# Side-chain changes in a minibinder against tRNA 2-selenouridine synthase

A tryptophan on a loop, with an arginine beside it, is the landmark of this site on tRNA 2-selenouridine synthase from Pseudomonadota. A helical minibinder of 90 residues lies across the loop, chiefly through its third helix. All structures and outcomes are computed, not measured: each comparison rests on how a structure prediction model scores the interface.

Target sequence: MKHLLATLDQRDDFDEIIDVRTPLEFADDHIPGAINAPVLSNEERAVVGTLYKQVSPFEASRVGAALVARNIAAHLDTTFADRRQGWRPLIYCWRGGTRSGSMTTMFNMIGWRARQLDGGYKAYRQATLAALERLPGALRYIVLVGPTGSGKTRLLNALARAGAQTLDLEQLASHRGSLLGAWAGVPQPSQKAFDTQLAQALHGFDRSVPVFVEAESRKIGAVALPAALLAAMHASPCVEVRSSREDRAAFLLQDYAQLFDDPGSLKAQLQRMVGLHSRERVVGWQALVDQGARVELARELIDRHYDPAYARSCHAHFAQLPQALRLDFRPNDVDVVEQARVLLARLESMDAGA

Starting binder: MSAEELIKKIEKKFDKFIEQFYKAFESSDDKEFLREVLSDPEEEMEELLDELEEAVEKSGNFGDYIILEFLDEEMDDFFDKAWELIENKQ

Folding the sequences together gives this model.
């Protein structure tokens, strides 16, 4: 049955990609566009494993084969009931073993030109990791750098609406954190799923124009950036996004209104900063919470916590920051897309003069 | 060695290695040491998986194939996570 194999390079020869792995395996990550047609459920995988270990390999084989056969039959009656004779599925499991092989064999006996992906999801994962080492160096980036409250994310979104190529790493990571971090409630993808989506985004960019990206540390919550991407960003031109202290304070208060409307929670979060700051300073900030002095608190946090942290980290990593184009950005105005267009025009005139 | 015997051997070694890795990870901040703790067992496990694949191909048993695939995936996931943990250590 080795003649029923196909490689990743042949993916476009097929009408659909079928992932026969368990729902948990599929949810962790899968080949983009694949549909899940499990031949073992999560529970059935555990049953087969238990039988193998506690009863015998023969019982695991007999029961496992029966489960796989029943589930393939169910998929024929439901999932694939409307597929026409000319349908050409590419079928995979973890490494191209018996799960995908069983469905591939059955489908060819029916008359479909089914093939099994050689090496399964594991081979796809290896190709994704290789792409994440190679692709970042083939693109040109412009890195948005700026202190807390400057509106970098709002500018990135405005650049996308203005037609620029943007890499929204925080969206790919599902990390929509507050500036205090702890209040973000959206679960992040697995590292595998993040890597897959990042590789797809990188494949999709036009190499002849720059990709705008926010400055990021190696980690965005639970997921890590590939080393090659981080290195390319660190070596790339920067735009330093600057906003007035008043605009930054207003942006902070607006963007984190829920936190500022909950004094008990805000004081608890400030308490976590003891050690980074003196106890006296943290008590002083907590007193501002009690006084309802939100603007003064926002200014204190910007001046004493956020800006010093930004100054320490920024110069260490971004080689072209000293030569950065400075943008005085007004993140709270209605014209953010026009501000993005002005930035694009400035960058184009610099390229034309080079 | 039969597929069943290899599977038992691999599971036992893997469980022991998991315990050894987390003990080392919790007790040391030395990344070079932790990389050393991880790299030799990873190579050993890959060699044992290759032996297992050969034994499973000879047996042809459906259950042997199923367990090979699940074990390979479990080990791959562990080593990916372990390397990430080391590189993220402060």

Each variant is compared with its parent, the best design up to that point.

## Variant 1: p.Leu68Glu and p.Asp72Trp

Combining p.Leu68Glu with p.Asp72Trp, both in helix 3, gives a variant inferior by the score. The parent's Asp72 hydrogen-bonds to target Trp94 and forms salt bridges with target Arg95 and Lys122. Tryptophan still touches Trp94 and Lys122 but has no charge to offer, and nearby binder Glu69 loses its hydrogen bond to the Trp94 backbone. The new Glu68 pairs with Arg95, apparently without making up for these losses.

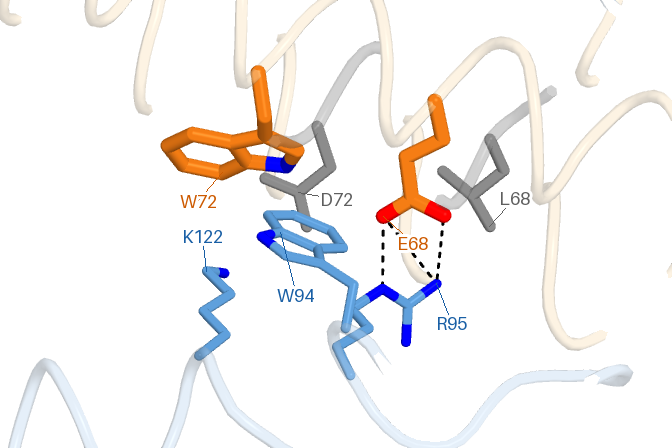
Binder mutations p.Asp72Trp and p.Leu68Glu beside target Trp94, Arg95 and Lys122, with old side chains gray, new ones orange and target residues blue. Here and below, any dashes link polar atoms that lie close in one sampled model; the text counts only contacts that most of the models share.

## Variant 2: p.Ala3Leu, p.Glu4Tyr and p.Glu84Ser

The variant carrying p.Ala3Leu, p.Glu4Tyr and p.Glu84Ser scores as inferior to the parent. In helix 1, Leu3 only grazes target Tyr52, as alanine does, while Tyr4 gives up the glutamate's contact with target Pro57. In helix 3, Ser84 loses a faint approach to target Gln191, Lys219 and Ala222. Binder Glu69 again loses its bond to the target Trp94 backbone, which these peripheral changes do not readily explain.

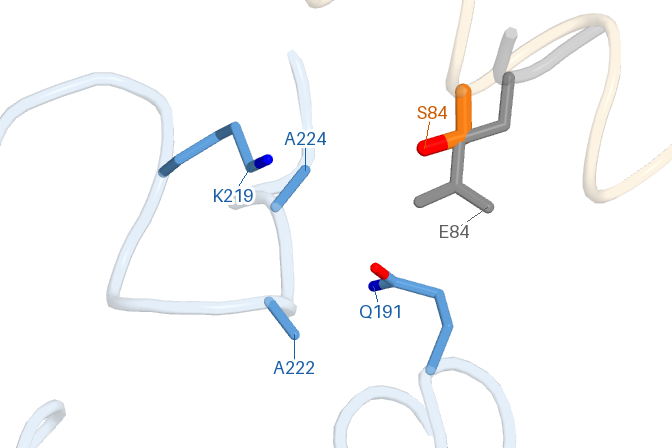
Binder mutation p.Glu84Ser with target Gln191, Lys219, Ala222 and Ala224.

## Variant 3: p.Ala3Lys, p.Phe62Tyr and p.Phe70Tyr

With p.Ala3Lys, p.Phe62Tyr and p.Phe70Tyr, the design is inferior by the score. At the start of helix 3, Phe62 rests against target Ser61, Gly64, Ala65, Val68 and Thr98. Tyrosine there adds a hydrogen bond to target Ser102 but leaves Gly64. Binder Tyr70 keeps contact with target Arg45 while losing Leu40 and Arg99, and binder Lys3 finds no lasting partner. The added hydroxyls may disturb the seating of the rings, although neither is tested alone.

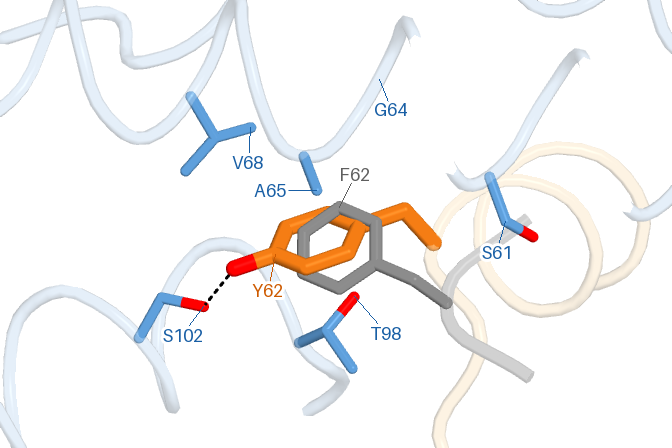
Binder mutation p.Phe62Tyr among target Ser61, Gly64, Ala65, Val68, Thr98 and Ser102.

## Variant 4: p.Asp64Trp, p.Asp72Lys and p.Glu87Asp

Together, p.Asp64Trp, p.Asp72Lys and p.Glu87Asp leave the binder far inferior by the score. In helix 3, Trp64 trades the aspartate's hydrogen bond to target Tyr52 for contact with target Pro57. Lys72 loses the bond to target Trp94 and the salt bridges, and brings a positive charge against target Arg95. Binder residue 87 stays at the fringe of target Arg218. The whole binder shifts, plausibly because of the added bulk, the reversed charge or both.

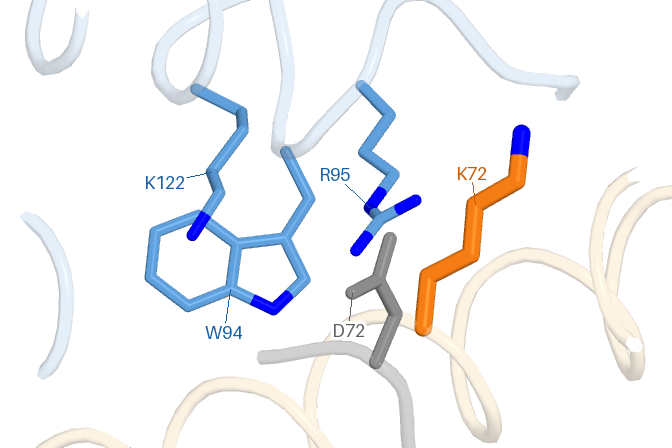
Binder mutation p.Asp72Lys with target Trp94, Arg95 and Lys122.

## Variant 5: p.Glu11Leu, p.Asn61Ile and p.Asp72Ile

Introducing p.Glu11Leu, p.Asn61Ile and p.Asp72Ile yields a markedly inferior score. Leu11 in helix 1 gains contact with target Tyr52 and Lys53, and binder loop residue 61 still only brushes target Ser61. Ile72 lies against target Arg95 but can make none of the aspartate's polar bonds, and binder Asp64 loses its hydrogen bond to Tyr52. The added nonpolar contact seems a poor exchange for these interactions.

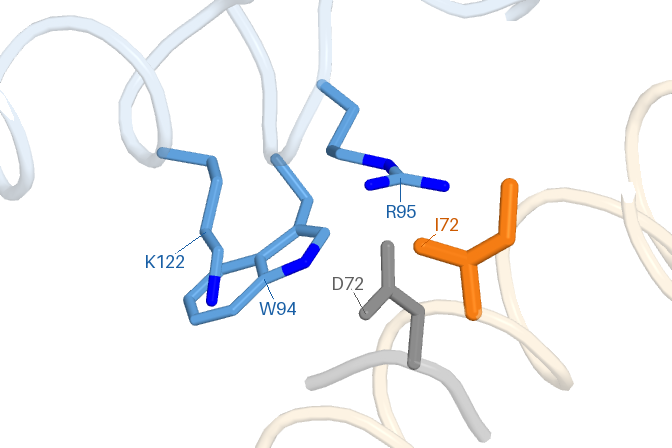
Binder mutation p.Asp72Ile next to target Trp94, Arg95 and Lys122.

## Variant 6: p.Glu53Lys and p.Phe62Asp

The pair p.Glu53Lys and p.Phe62Asp proves far inferior by the score. In the parent, Glu53 of helix 2 pairs with target Arg95, and Phe62 covers the largely nonpolar patch around target Ala65 and Val68. The variant cannot be placed reliably on the target, so its contacts are unknown. Repulsion from Arg95 and the cost of burying a carboxylate are both reasonable explanations.

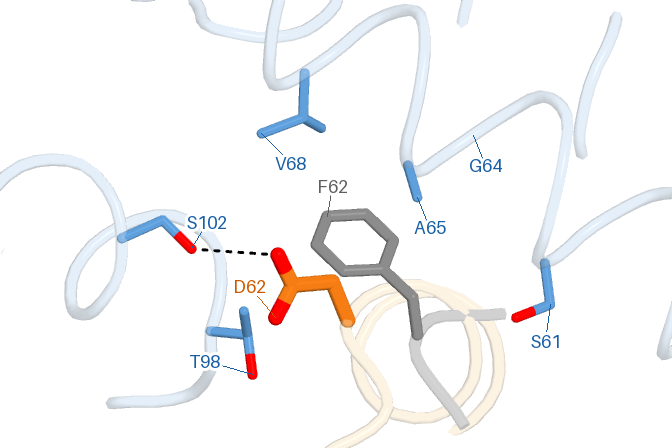
Binder mutation p.Phe62Asp with target Ser61, Gly64, Ala65, Val68, Thr98 and Ser102.

## Variant 7: p.Glu4Phe, p.Asp72Lys and p.Glu73Asp

A binder bearing p.Glu4Phe, p.Asp72Lys and p.Glu73Asp is greatly inferior to the parent in score. Its Phe4 reaches target Tyr52 as well as Pro57, and its Asp73 keeps the salt bridge to target Arg45 while adding one to Arg99. Binder Lys72, however, sits close to the positive charge of target Arg95 and no longer touches Trp94. This reversal, shared with variant 4, is the likeliest liability.

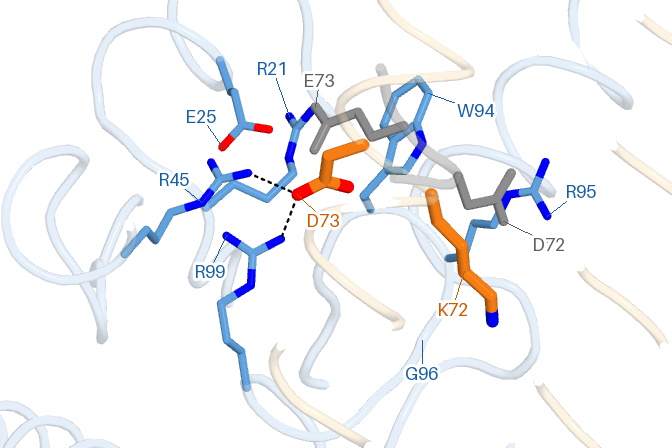
Binder mutations p.Glu73Asp and p.Asp72Lys near target Glu25, Arg45, Trp94, Arg95 and Arg99.

## Variant 8: p.Phe70Leu and p.Asp72Asn

After p.Phe70Leu and p.Asp72Asn, the score is far inferior. Binder Leu70 only skims target Arg45 and Gly49, whereas phenylalanine spans Leu40, Arg45 and Arg99. Binder Asn72 stays against target Trp94 but loses the hydrogen bond and the salt bridges. Because asparagine nearly matches aspartate in shape, charge may matter here, though the missing ring could also account for the decline.

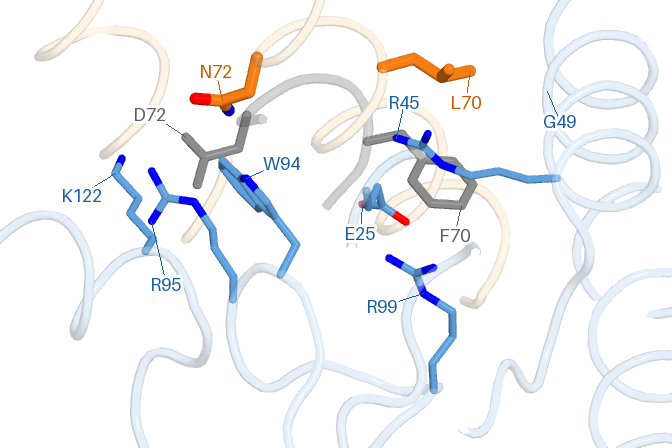
Binder mutations p.Asp72Asn and p.Phe70Leu with target Arg45, Gly49, Trp94, Arg95, Arg99 and Lys122.

## Variant 9: p.Val37Phe and p.Glu73Lys

Mutations p.Val37Phe and p.Glu73Lys leave the score about level, and the parent is retained. Position 37 in helix 2 has no consistent target contact with either side chain. Binder Lys73 gives up the salt bridge to target Arg45 but finds target Asp28, and swaps one like-charged target neighbor, Glu25, for another, Lys192. Contact with target Trp94 persists, and the electrostatic changes may roughly cancel.

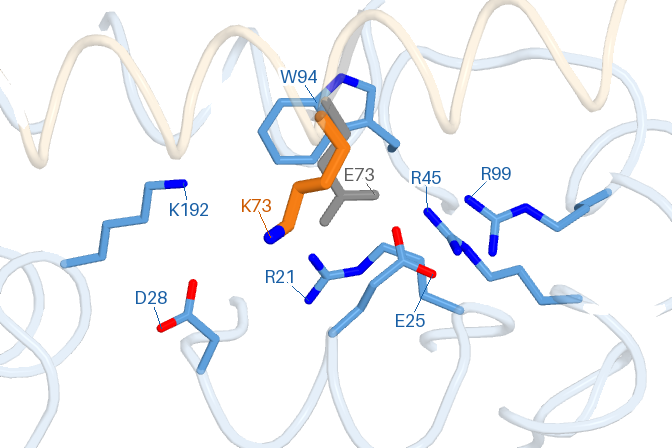
Binder mutation p.Glu73Lys amid target Glu25, Asp28, Arg45, Trp94 and Lys192.

## Variant 10: p.Asp72Glu, p.Glu73Asp and p.Glu87Met

The combination of p.Asp72Glu, p.Glu73Asp and p.Glu87Met is inferior by a wide margin in the score. Binder Glu72 keeps the bonds to target Trp94 and Arg95 but loses Lys122, and binder Glu69 loses its hold on the Trp94 backbone. Asp73 still pairs with target Arg45, and Met87 hardly reaches target Arg218. Since both central acids keep their charge, the result suggests that their reach matters too.

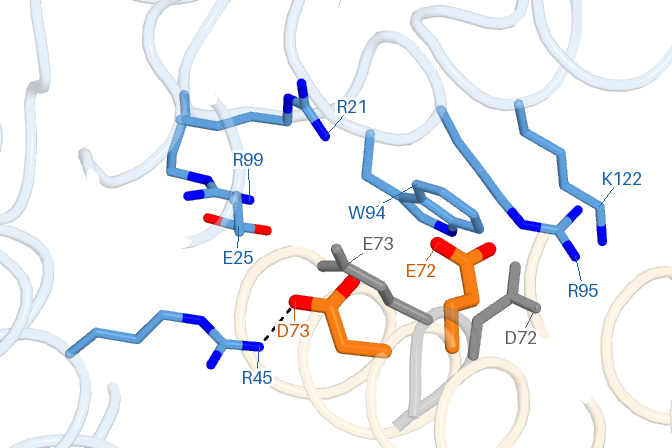
Binder mutations p.Asp72Glu and p.Glu73Asp beside target Glu25, Arg45, Trp94, Arg95 and Lys122.

## Variant 11: p.Glu4His and p.Ile7Tyr

With p.Glu4His and p.Ile7Tyr, the design is superior by the score and becomes the parent. In helix 1, His4 retains contact with target Pro57, leans on target Tyr52 and hydrogen-bonds to that tyrosine's backbone. Binder Tyr7 keeps the isoleucine's contact with Tyr52 and extends to target Lys53. Fuller coverage of this target helix probably outweighs binder Phe70's lost contacts with target Leu40 and Arg99, but the two mutations cannot be credited separately.

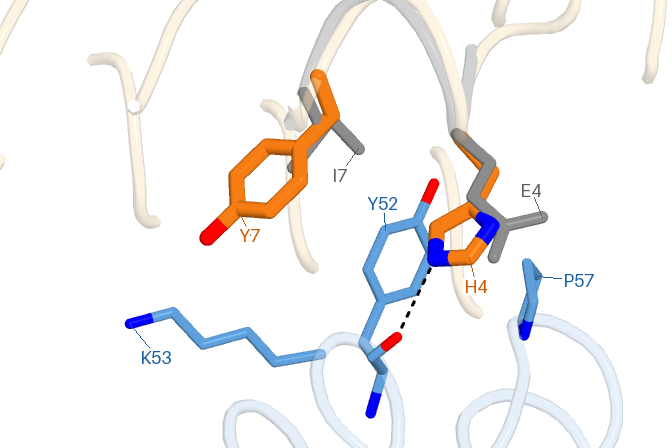
Binder mutations p.Glu4His and p.Ile7Tyr with target Tyr52, Lys53 and Pro57.

## Variant 12: p.Ile66Leu and p.Glu87Tyr

Adding p.Ile66Leu and p.Glu87Tyr produces a superior score, and both are carried forward. Binder Leu66 touches target Thr98 in addition to Arg99. Near the end of helix 3, where glutamate scarcely meets target Arg218, Tyr87 lies against Arg218, Ala224 and Ala227. It also hydrogen-bonds to the backbone of target Leu225 and, through its own backbone, to Arg218. This looks like a new anchor, although Leu66 may contribute.

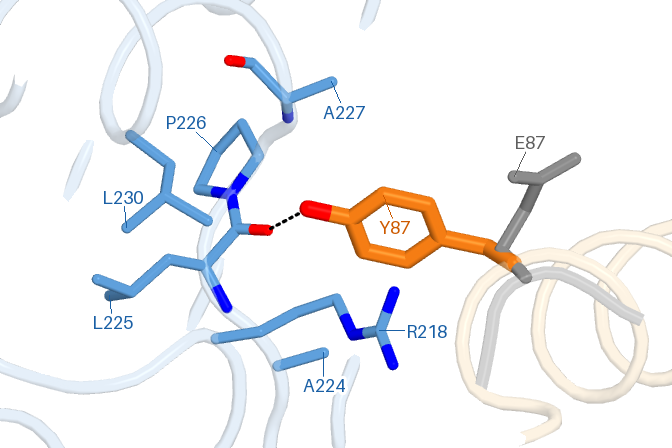
Binder mutation p.Glu87Tyr with target Arg218, Ala224, Leu225, Pro226, Ala227 and Leu230.

## Variant 13: p.Ile67Met, p.Glu84Ile and p.Asn88Leu

The variant with p.Ile67Met, p.Glu84Ile and p.Asn88Leu is superior to its parent by the score, and all three are kept. Along helix 3, Met67 reaches target Gly49 as well as Tyr52, Ile84 preserves contact with target Gln191, and Leu88 spreads from target Lys219 to Arg218 and Ala224. Broader nonpolar contact is a plausible cause, with no single mutation isolated.

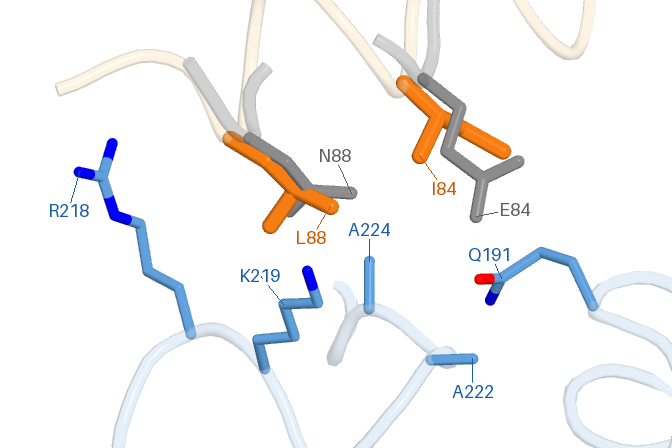
Binder mutations p.Asn88Leu and p.Glu84Ile near target Gln191, Arg218, Lys219, Ala222 and Ala224.

## What the target asks of a binder

Variant 13 is the best design, far superior to the start by the score and with a confidently predicted interface. It carries p.Glu4His, p.Ile7Tyr, p.Ile66Leu, p.Ile67Met, p.Glu84Ile, p.Glu87Tyr and p.Asn88Leu.

Final binder: MSAHELYKKIEKKFDKFIEQFYKAFESSDDKEFLREVLSDPEEEMEELLDELEEAVEKSGNFGDYLMLEFLDEEMDDFFDKAWILIYLKQ

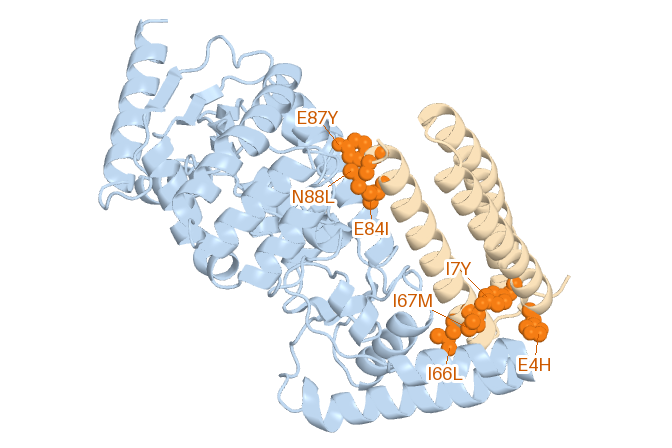
The final complex, with the target pale blue, the binder pale orange and side chains that differ from the start as orange spheres.

The predictions favor an acidic center on helix 3, with Glu69 and Asp72 facing target Trp94, Arg95, Arg99 and Lys122. Every variant that replaces Asp72 is inferior, even with glutamate, though each also carries other mutations. Around this center, the favored side chains are phenylalanine at binder positions 62 and 70 and aliphatic ones at 66 and 67, while position 73 appears to tolerate either charge.

At the edges, the predictions favor hydrogen-bonding rings at binder positions 4 and 7, around target Tyr52, and a tyrosine at 87 with nonpolar neighbors at 84 and 88, near the target's Arg218 loop. They argue against removing, reversing or displacing the charge at binder position 72, making 62 more polar, or altering the ring at 70.